The target is a TF-B3 domain-containing protein from Cucurbitaceae, possibly just one domain of it: MAVIQNIIGECSPPFVKQLMKTDVTESQGRLALHKEFVTRNLIPMFNRGENLKNGISVTVYDSEGREYDMIFKFWTSKLYVLTKSWNKFYKSNNLTRPGEFISVWMFRHVVNRKLCFAIMRGDAEQR

The starting binder is a nanobody (VHH) of 121 residues: QVQLVESGGGVVQPGRSLRLSCAASGFSLRLWSMGWYRQAPGKQRELVASINPFLSSTNYADSVKGRFTISRDNSKNTMYLQMNSLKPEDTAVYYCAKSDGGFSRGDYAYWGQGTQVTVSS

Modelled complex:
Amino acid sequence: MAVIQNIIGECSPPFVKQLMKTDVTESQGRLALHKEFVTRNLIPMFNRGENLKNGISVTVYDSEGREYDMIFKFWTSKLYVLTKSWNKFYKSNNLTRPGEFISVWMFRHVVNRKLCFAIMRGDAEQR
Amino acid sequence: QVQLVESGGGVVQPGRSLRLSCAASGFSLRLWSMGWYRQAPGKQRELVASINPFLSSTNYADSVKGRFTISRDNSKNTMYLQMNSLKPEDTAVYYCAKSDGGFSRGDYAYWGQGTQVTVSS
Repeated sequence: MAVIQNIIGECSPPFVKQLMKTDVTESQGRLALHKEFVTRNLIPMFNRGENLKNGISVTVYDSEGREYDMIFKFWTSKLYVLTKSWNKFYKSNNLTRPGEFISVWMFRHVVNRKLCFAIMRGDAEQR
Repeated sequence: QVQLVESGGGVVQPGRSLRLSCAASGFSLRLWSMGWYRQAPGKQRELVASINPFLSSTNYADSVKGRFTISRDNSKNTMYLQMNSLKPEDTAVYYCAKSDGGFSRGDYAYWGQGTQVTVSS
């Protein structure tokens, strides 16, 4: 757990999202991220060769420090999403009900230089 | 408007304890990396302790490990520094700081006014 603070480089501001039904529907398999958060706060952090059209392999950390391999991409010409292991993430974190809040950060891993996300359950002032 | 207000500084004898508080307003303290810095006369400001909103992880300067504890109370939007076994070398102005990235350990953009801690016999 203390190891993750040693790997965090440049980090985005937090984004608090209320989960939609489609974020926790197994057949969808993705978390949608708000366009303005992505374009204003995330895309400026990209290195050369990182683009959402082809998808970016990312590591996502939950509040227990578990790691999930995901793909960050622009999906169906409409949505910015995290996919691949999102179903596993939300089930393992008991985030199965729409309307719950999550807090999302993106950061640069200082050792392997990979883009990473940290996703924590809650925050509409203590959720 | 981000505001950080430190309190709890004072003059104490070596070996004693103090608890500093940092009351935050204008943002949710739990969502941002926060830190305590200190600046002794003639020295550069140095990180003393930081707390990361993710995983509740903490980091300490080697000179204070085992003696100082950073914590927070999210319901009061307040961060604390418990300073035990104080030494004359701990004499400094102590500042709380908020990062401008989520839980980055790097640049802190917002600072309080500082609170003086003096450890002398």

The site combines the target's N-terminal loop, including I4, I8, C11, P13 and P14, with strand residues such as Y61, W105 and A118, and the loop residue D123. It is largely nonpolar, and all three of the binder's CDR loops reach it. Numbering runs sequentially along each chain and follows no antibody scheme. All structures and binding effects here are computed, and only experiments could confirm them. Each candidate is made by editing the incumbent, the best binder so far.

## Two edits in CDR3

Binder S104 grazes target G9, and R105 has no lasting contact. What do S104->G and R105->I do together?

The candidate scores about level with the starting design, which remains the incumbent. Neither new residue holds a contact, so these side chains probably contribute little in this pose.

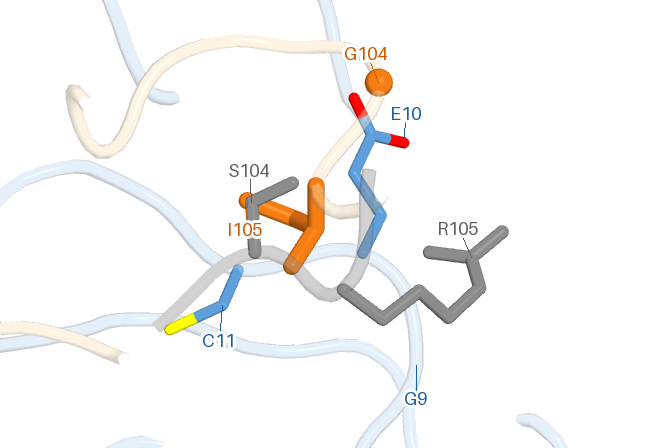
S104->G and R105->I near target G9, E10 and C11, with the old binder laid onto the new pose; old side chains are gray, new ones orange and target residues blue. In every panel, a dashed line is a polar contact in that particular model; some don't hold up in repeat predictions, and the text doesn't count them.

## Valine at 32

In CDR1, W32 rests against target P13 and P14. Can the smaller side chain of W32->V do the same job?

Predicted binding is far weaker, and the edit is dropped. No reliable pose emerges. Proline rings stack well on aromatic faces, and valine likely offers too little surface to replace the indole.

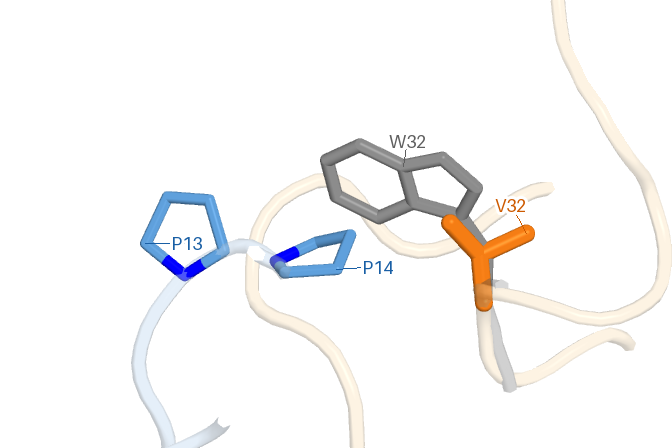
W32->V beside target P13 and P14.

## Serine at 53

P53 in CDR2 lies against target W105. What follows from P53->S?

Predicted binding is essentially unchanged, so proline stays. The binder adopts a different pose, with S53 hydrogen-bonding to the backbone of target S12. One interaction may simply offset the loss of another.

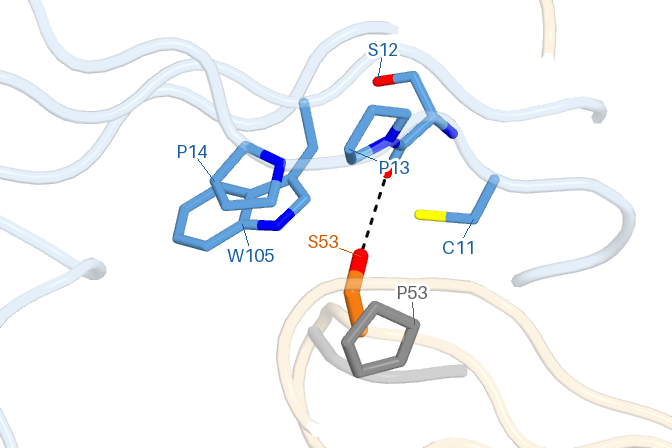
P53->S with target C11, S12, P13, P14 and W105, the old binder laid onto the new pose.

## Positions 52 and 104

Binder N52 only brushes target I8, as S104 does target G9. How do the nonpolar replacements N52->F and S104->L fare?

This candidate scores above the incumbent and replaces it. The pose shifts: F52 packs against target I8 and C11, binder L55 gains target Y61, and L104 just reaches target E10. Covering nonpolar loop residues with a ring is a plausible source of the gain, though the pairing leaves the credit unsettled.

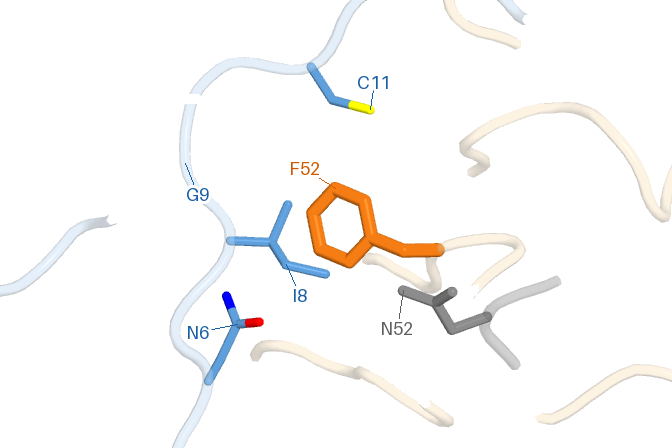
N52->F among target N6, I8, G9 and C11.

## Arginine at 55

Binder L55 now sits against target Y61 and F107. Does L55->R suit that spot?

Predicted binding is weaker, and leucine is retained. In a shifted pose, R55 meets target I4 and S63 and hydrogen-bonds to the backbone of D62 and S63. Binder F54 trades target C11 and F107 for I4 and M120. The new hydrogen bonds apparently do not repay the lost packing on aromatic rings.

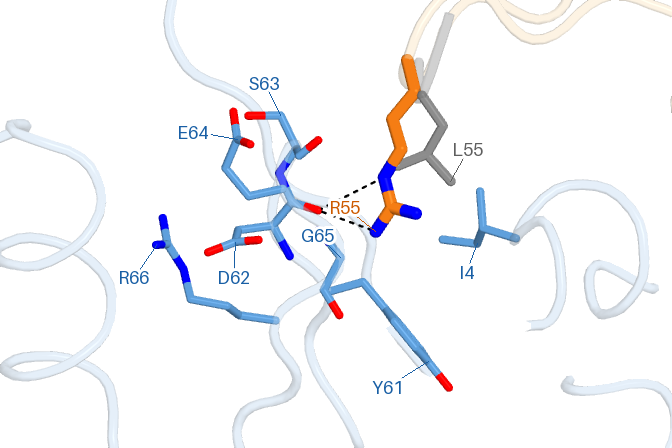
L55->R with target I4 and Y61 through R66, the old binder laid onto the new pose.

## Glutamate and methionine in CDR2

Binder F54 touches target I8, C11, W105, F107 and A118, while L55 covers target Y61 and F107. What happens with F54->E and L55->M?

The pair scores far below the incumbent and is discarded, with no dependable pose to inspect. Burying a carboxylate among nonpolar groups is a likely cost, although methionine may share the blame.

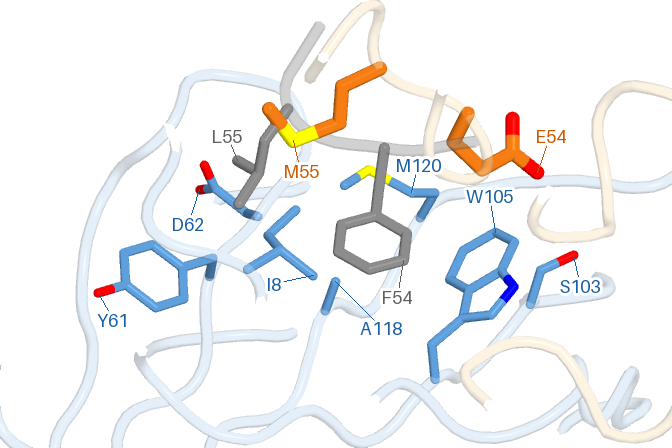
F54->E and L55->M laid onto the earlier pose, near target I8, Y61, W105 and A118.

## Tryptophan and aspartate in CDR2

The same two binder residues share target F107, with F54 also reaching the target's N-terminal loop. What about F54->W with L55->D?

The result is weaker predicted binding, and neither edit is kept. The pose shifts, placing W54 against target I4, Y61, D62, S63, A118 and M120, while D55 finds no stable partner. Binder F103 gains target I8, but L31 loses its backbone hydrogen bond to target W105. The larger ring may need a different seat, and aspartate is unlikely to replace leucine's packing.

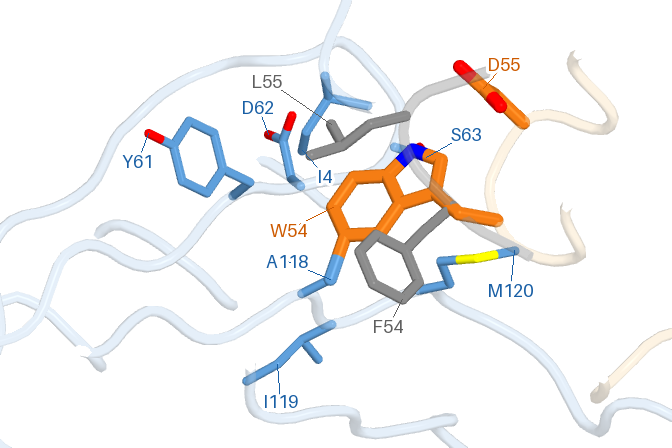
F54->W and L55->D near target I4, Y61, D62, S63, A118 and M120.

## Positions 32, 57 and 58

Binder W32 covers target P13 and P14, S57 leans on target I8, and T58 skims target I4 and N6. How does the binder respond to W32->E, S57->V and T58->W?

Predicted binding becomes far weaker, and the incumbent stands. The pose is too uncertain to interpret. Losing the ring over the prolines could be enough, given W32->V, but these three edits cannot be separated.

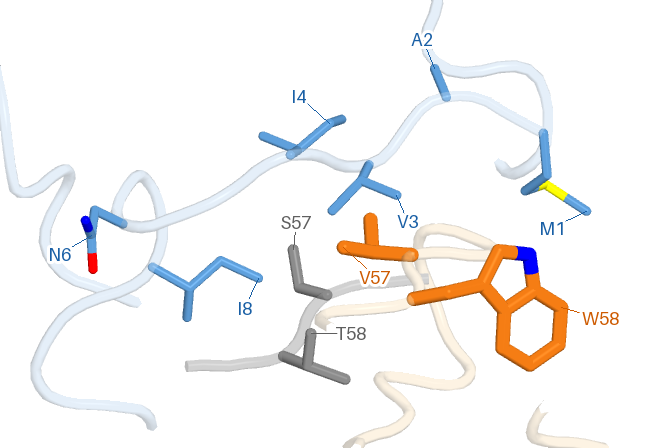
S57->V and T58->W near target M1 through I4, N6 and I8.

## Isoleucine at 57

Binder S57 is a small polar residue against nonpolar target I8. Is S57->I a closer match?

It scores below the incumbent and is set aside. I57 does contact target I4, I7 and I8, and binder T58 gains a backbone hydrogen bond with I4. However, binder L31 stops packing against target W105, suggesting that extra bulk here costs a contact elsewhere.

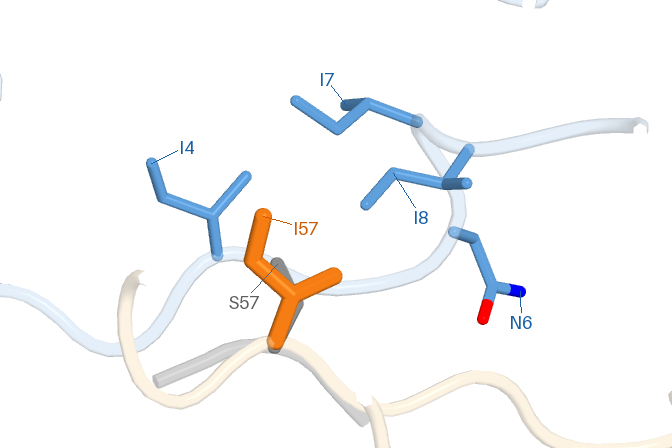
S57->I with target I4, N6, I7 and I8.

## Tyrosine at 54

Binder F54 nestles among target I8, C11, W105, F107 and A118. How much does the single hydroxyl added by F54->Y matter?

A great deal: predicted binding is far weaker, so phenylalanine stays. No trustworthy pose is found. The pocket may lack either room or a hydrogen-bond partner for the hydroxyl.

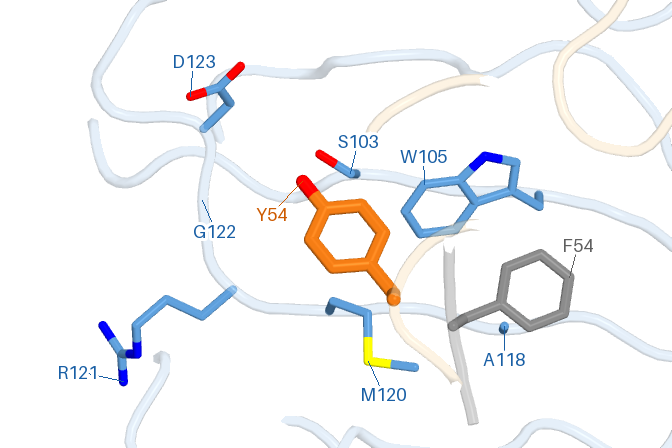
F54->Y laid onto the earlier pose, near target S103, W105, A118 and M120.

## Isoleucine at 105

In the incumbent, R105 of CDR3 lightly touches target E10. What does R105->I do alone?

Predicted binding is stronger, making this the new incumbent. I105 still only grazes E10, and the gains appear elsewhere: binder S57 packs against target I4, T58 pairs its backbone with that of I4, and framework Y60 meets target Q5. The local contacts do not explain this. The same edit made no clear difference alongside S104->G in the starting design, so its value seems to depend on context.

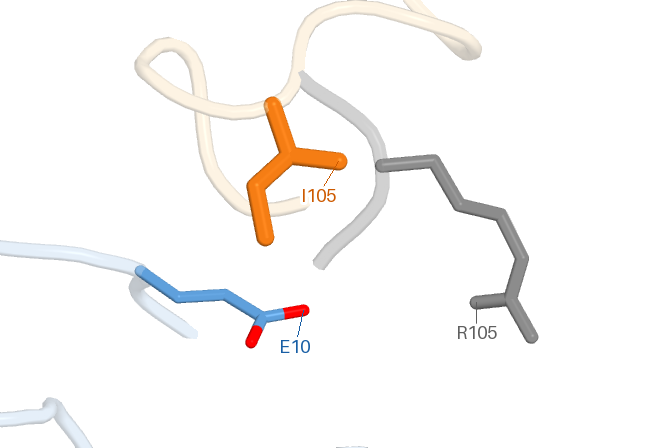
R105->I beside target E10.

## Positions 28 and 32

Binder S28 has no regular partner, while W32 lies on target P13 and P14. What comes of S28->T with W32->Y, which keeps an aromatic ring?

The candidate scores far below the incumbent and goes no further. T28 makes no steady contact, and Y32 holds only P14. As the pose shifts, binder F52 and F54 both lose target C11, and F54 loses target F107, despite new CDR2 contacts with target I4, Q5 and S63. Spanning both prolines may help position the whole binder.

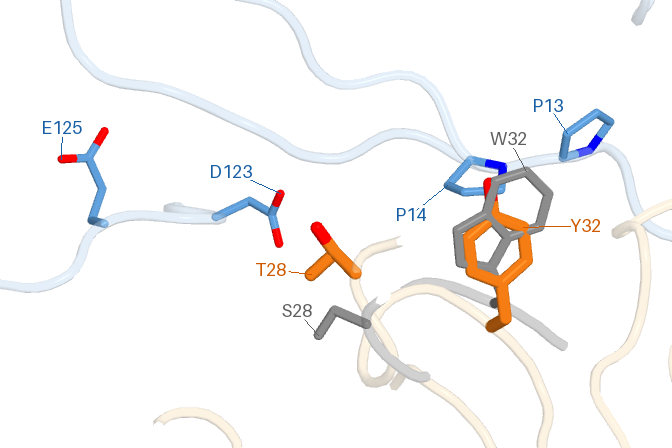
W32->Y and S28->T with target P13, P14, D123 and E125.

## Positions 28 and 33

Binder S33 makes glancing contact with target C11, and S28 remains unengaged. Where does S28->T land when paired with S33->N?

It scores below the incumbent, which is retained. T28 brushes target E125, and N33 has no persistent contact. Binder S57 loses target I4 and I8, and T58 loses its backbone bond to I4. A looser hold on the N-terminal loop could explain the decline, though which edit causes it is unclear.

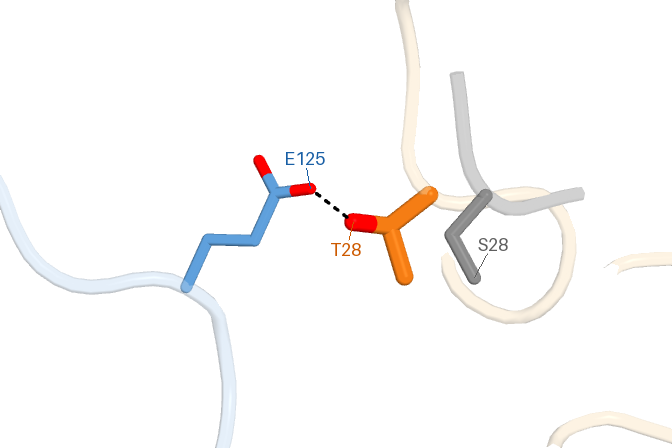
S28->T beside target E125.

## Positions 52 and 101

Binder F52 presses on target I8 and C11, and G101 just reaches target P13. What is the effect of F52->M and G101->L?

Predicted binding weakens, and both edits are left behind. In a shifted pose, M52 keeps only I8, and L101 skims target C11 and P13. Binder R30 loses its salt bridge to target D123, while S57 and T58 lose their packing and backbone bond with target I4. A flat ring may bridge I8 and C11 better than a flexible chain, but the added bulk at 101 could also matter.

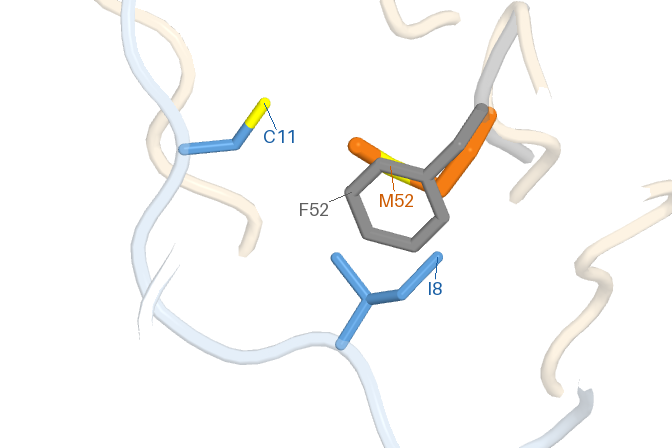
F52->M with target I8 and C11.

## Positions 29, 33 and 57

Binder L29 has no sustained contact, S33 grazes target C11, and S57 rests on target I4 and I8. How do L29->F, S33->N and S57->G work together?

They give stronger predicted binding, and all three enter the incumbent. F29 makes no steady contact, N33 grazes C11, and G57 only brushes I4 and I8, so the contacts offer no clear explanation. Glycine might let the backbone settle against the target's loop, or F29 might support CDR1 from within, but no edit is isolated.

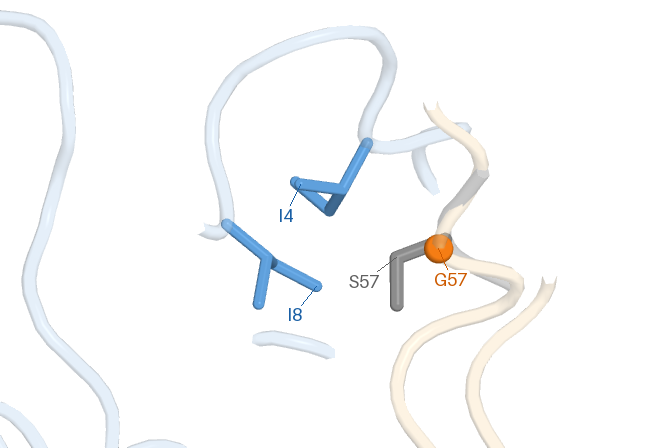
S57->G beside target I4 and I8.

## Positions 52, 53 and 102

Binder F52 covers target I8 and C11, P53 meets target W105, and G102 lightly touches target C11. What do F52->L, P53->G and G102->E bring?

Predicted binding is far weaker, so the incumbent holds. No convincing pose forms. Removing two rings probably reduces packing and loosens CDR2, and a charge near C11 may add to the cost.

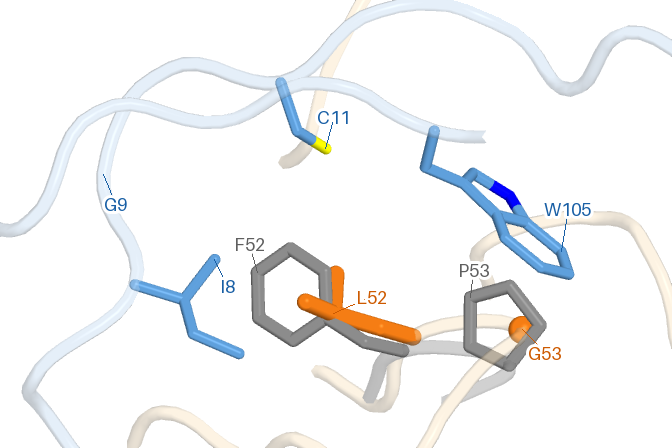
F52->L and P53->G with target I8, G9, C11 and W105.

## Tryptophan at 55

Binder L55 fits against target I4, Y61 and F107. Does this partly aromatic patch favor L55->W?

The candidate scores far below the incumbent, and leucine stays. W55 keeps all three partners and adds target A118, so the contacts do not account for the drop. The bulky indole may fit only with strain.

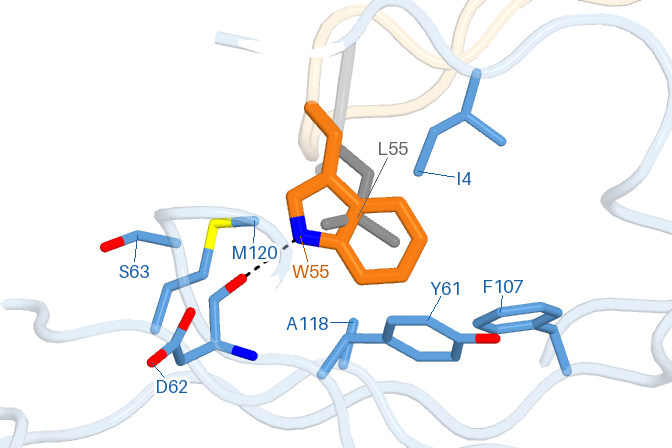
L55->W among target I4, Y61, F107, A118 and M120.

## Histidine at 30

Binder R30 forms a salt bridge with target D123. What changes with R30->H?

Predicted binding holds about steady, and the incumbent keeps arginine. H30 only brushes target D123 and E125. The salt bridge seems to contribute little overall, perhaps because water competes for both charges.

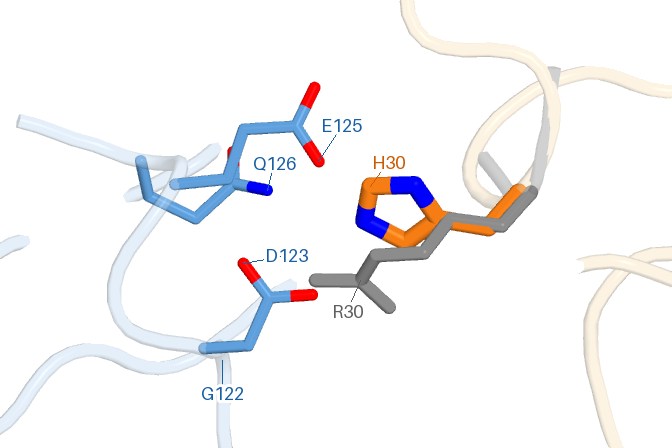
R30->H near target G122, D123, E125 and Q126.

## The resulting design

The best design carries L29->F, S33->N, N52->F, S57->G, S104->L and R105->I. It scores far above the start, and its interface is predicted with confidence.

Its sequence is: QVQLVESGGGVVQPGRSLRLSCAASGFSFRLWNMGWYRQAPGKQRELVASIFPFLSGTNYADSVKGRFTISRDNSKNTMYLQMNSLKPEDTAVYYCAKSDGGFLIGDYAYWGQGTQVTVSS

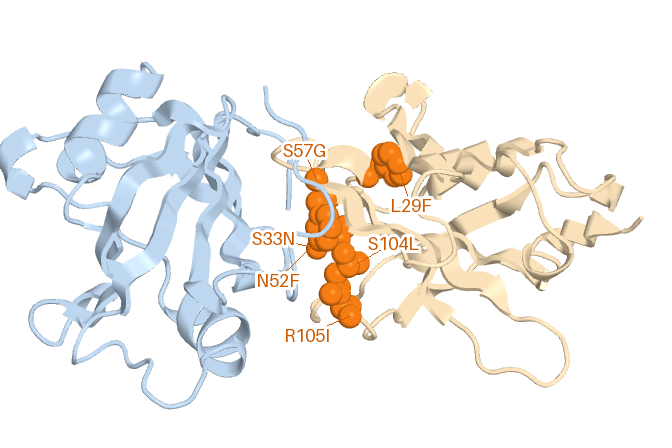
The whole final complex, with the target pale blue, the binder pale orange and side chains that differ from the start as orange spheres.

## What this target wants

The predictions favor a closely fitted nonpolar surface in the binder's CDR2. F52 covers target I8 and C11, F54 sits among target I8, C11, W105, F107 and A118, and L55 meets target I4, Y61 and F107. In CDR1, they favor W32 across target P13 and P14. Beside it, the unedited L31 packs against target P14, W105 and Q126 and hydrogen-bonds to W105 through its backbone.

Polar contacts hold the target's N-terminal backbone in the model: binder T58 bonds with target I4 and N6, N59 with target N6 and I8, and Y60 with target N6. A small residue at binder position 57 appears to suit this arrangement. Binder positions 30 and 53 tolerate histidine and serine respectively, while isoleucine at 105 helps in the design carrying F52 and L104, apparently indirectly.

The predictions argue against replacing binder W32, adding a hydroxyl at 54, introducing charge or extra bulk at 54 or 55, and enlarging 57. Candidates that give up F52 also score lower, although each carries other edits. Fit seems to matter more than added contacts, since a larger side chain can touch more of this target and still weaken predicted binding.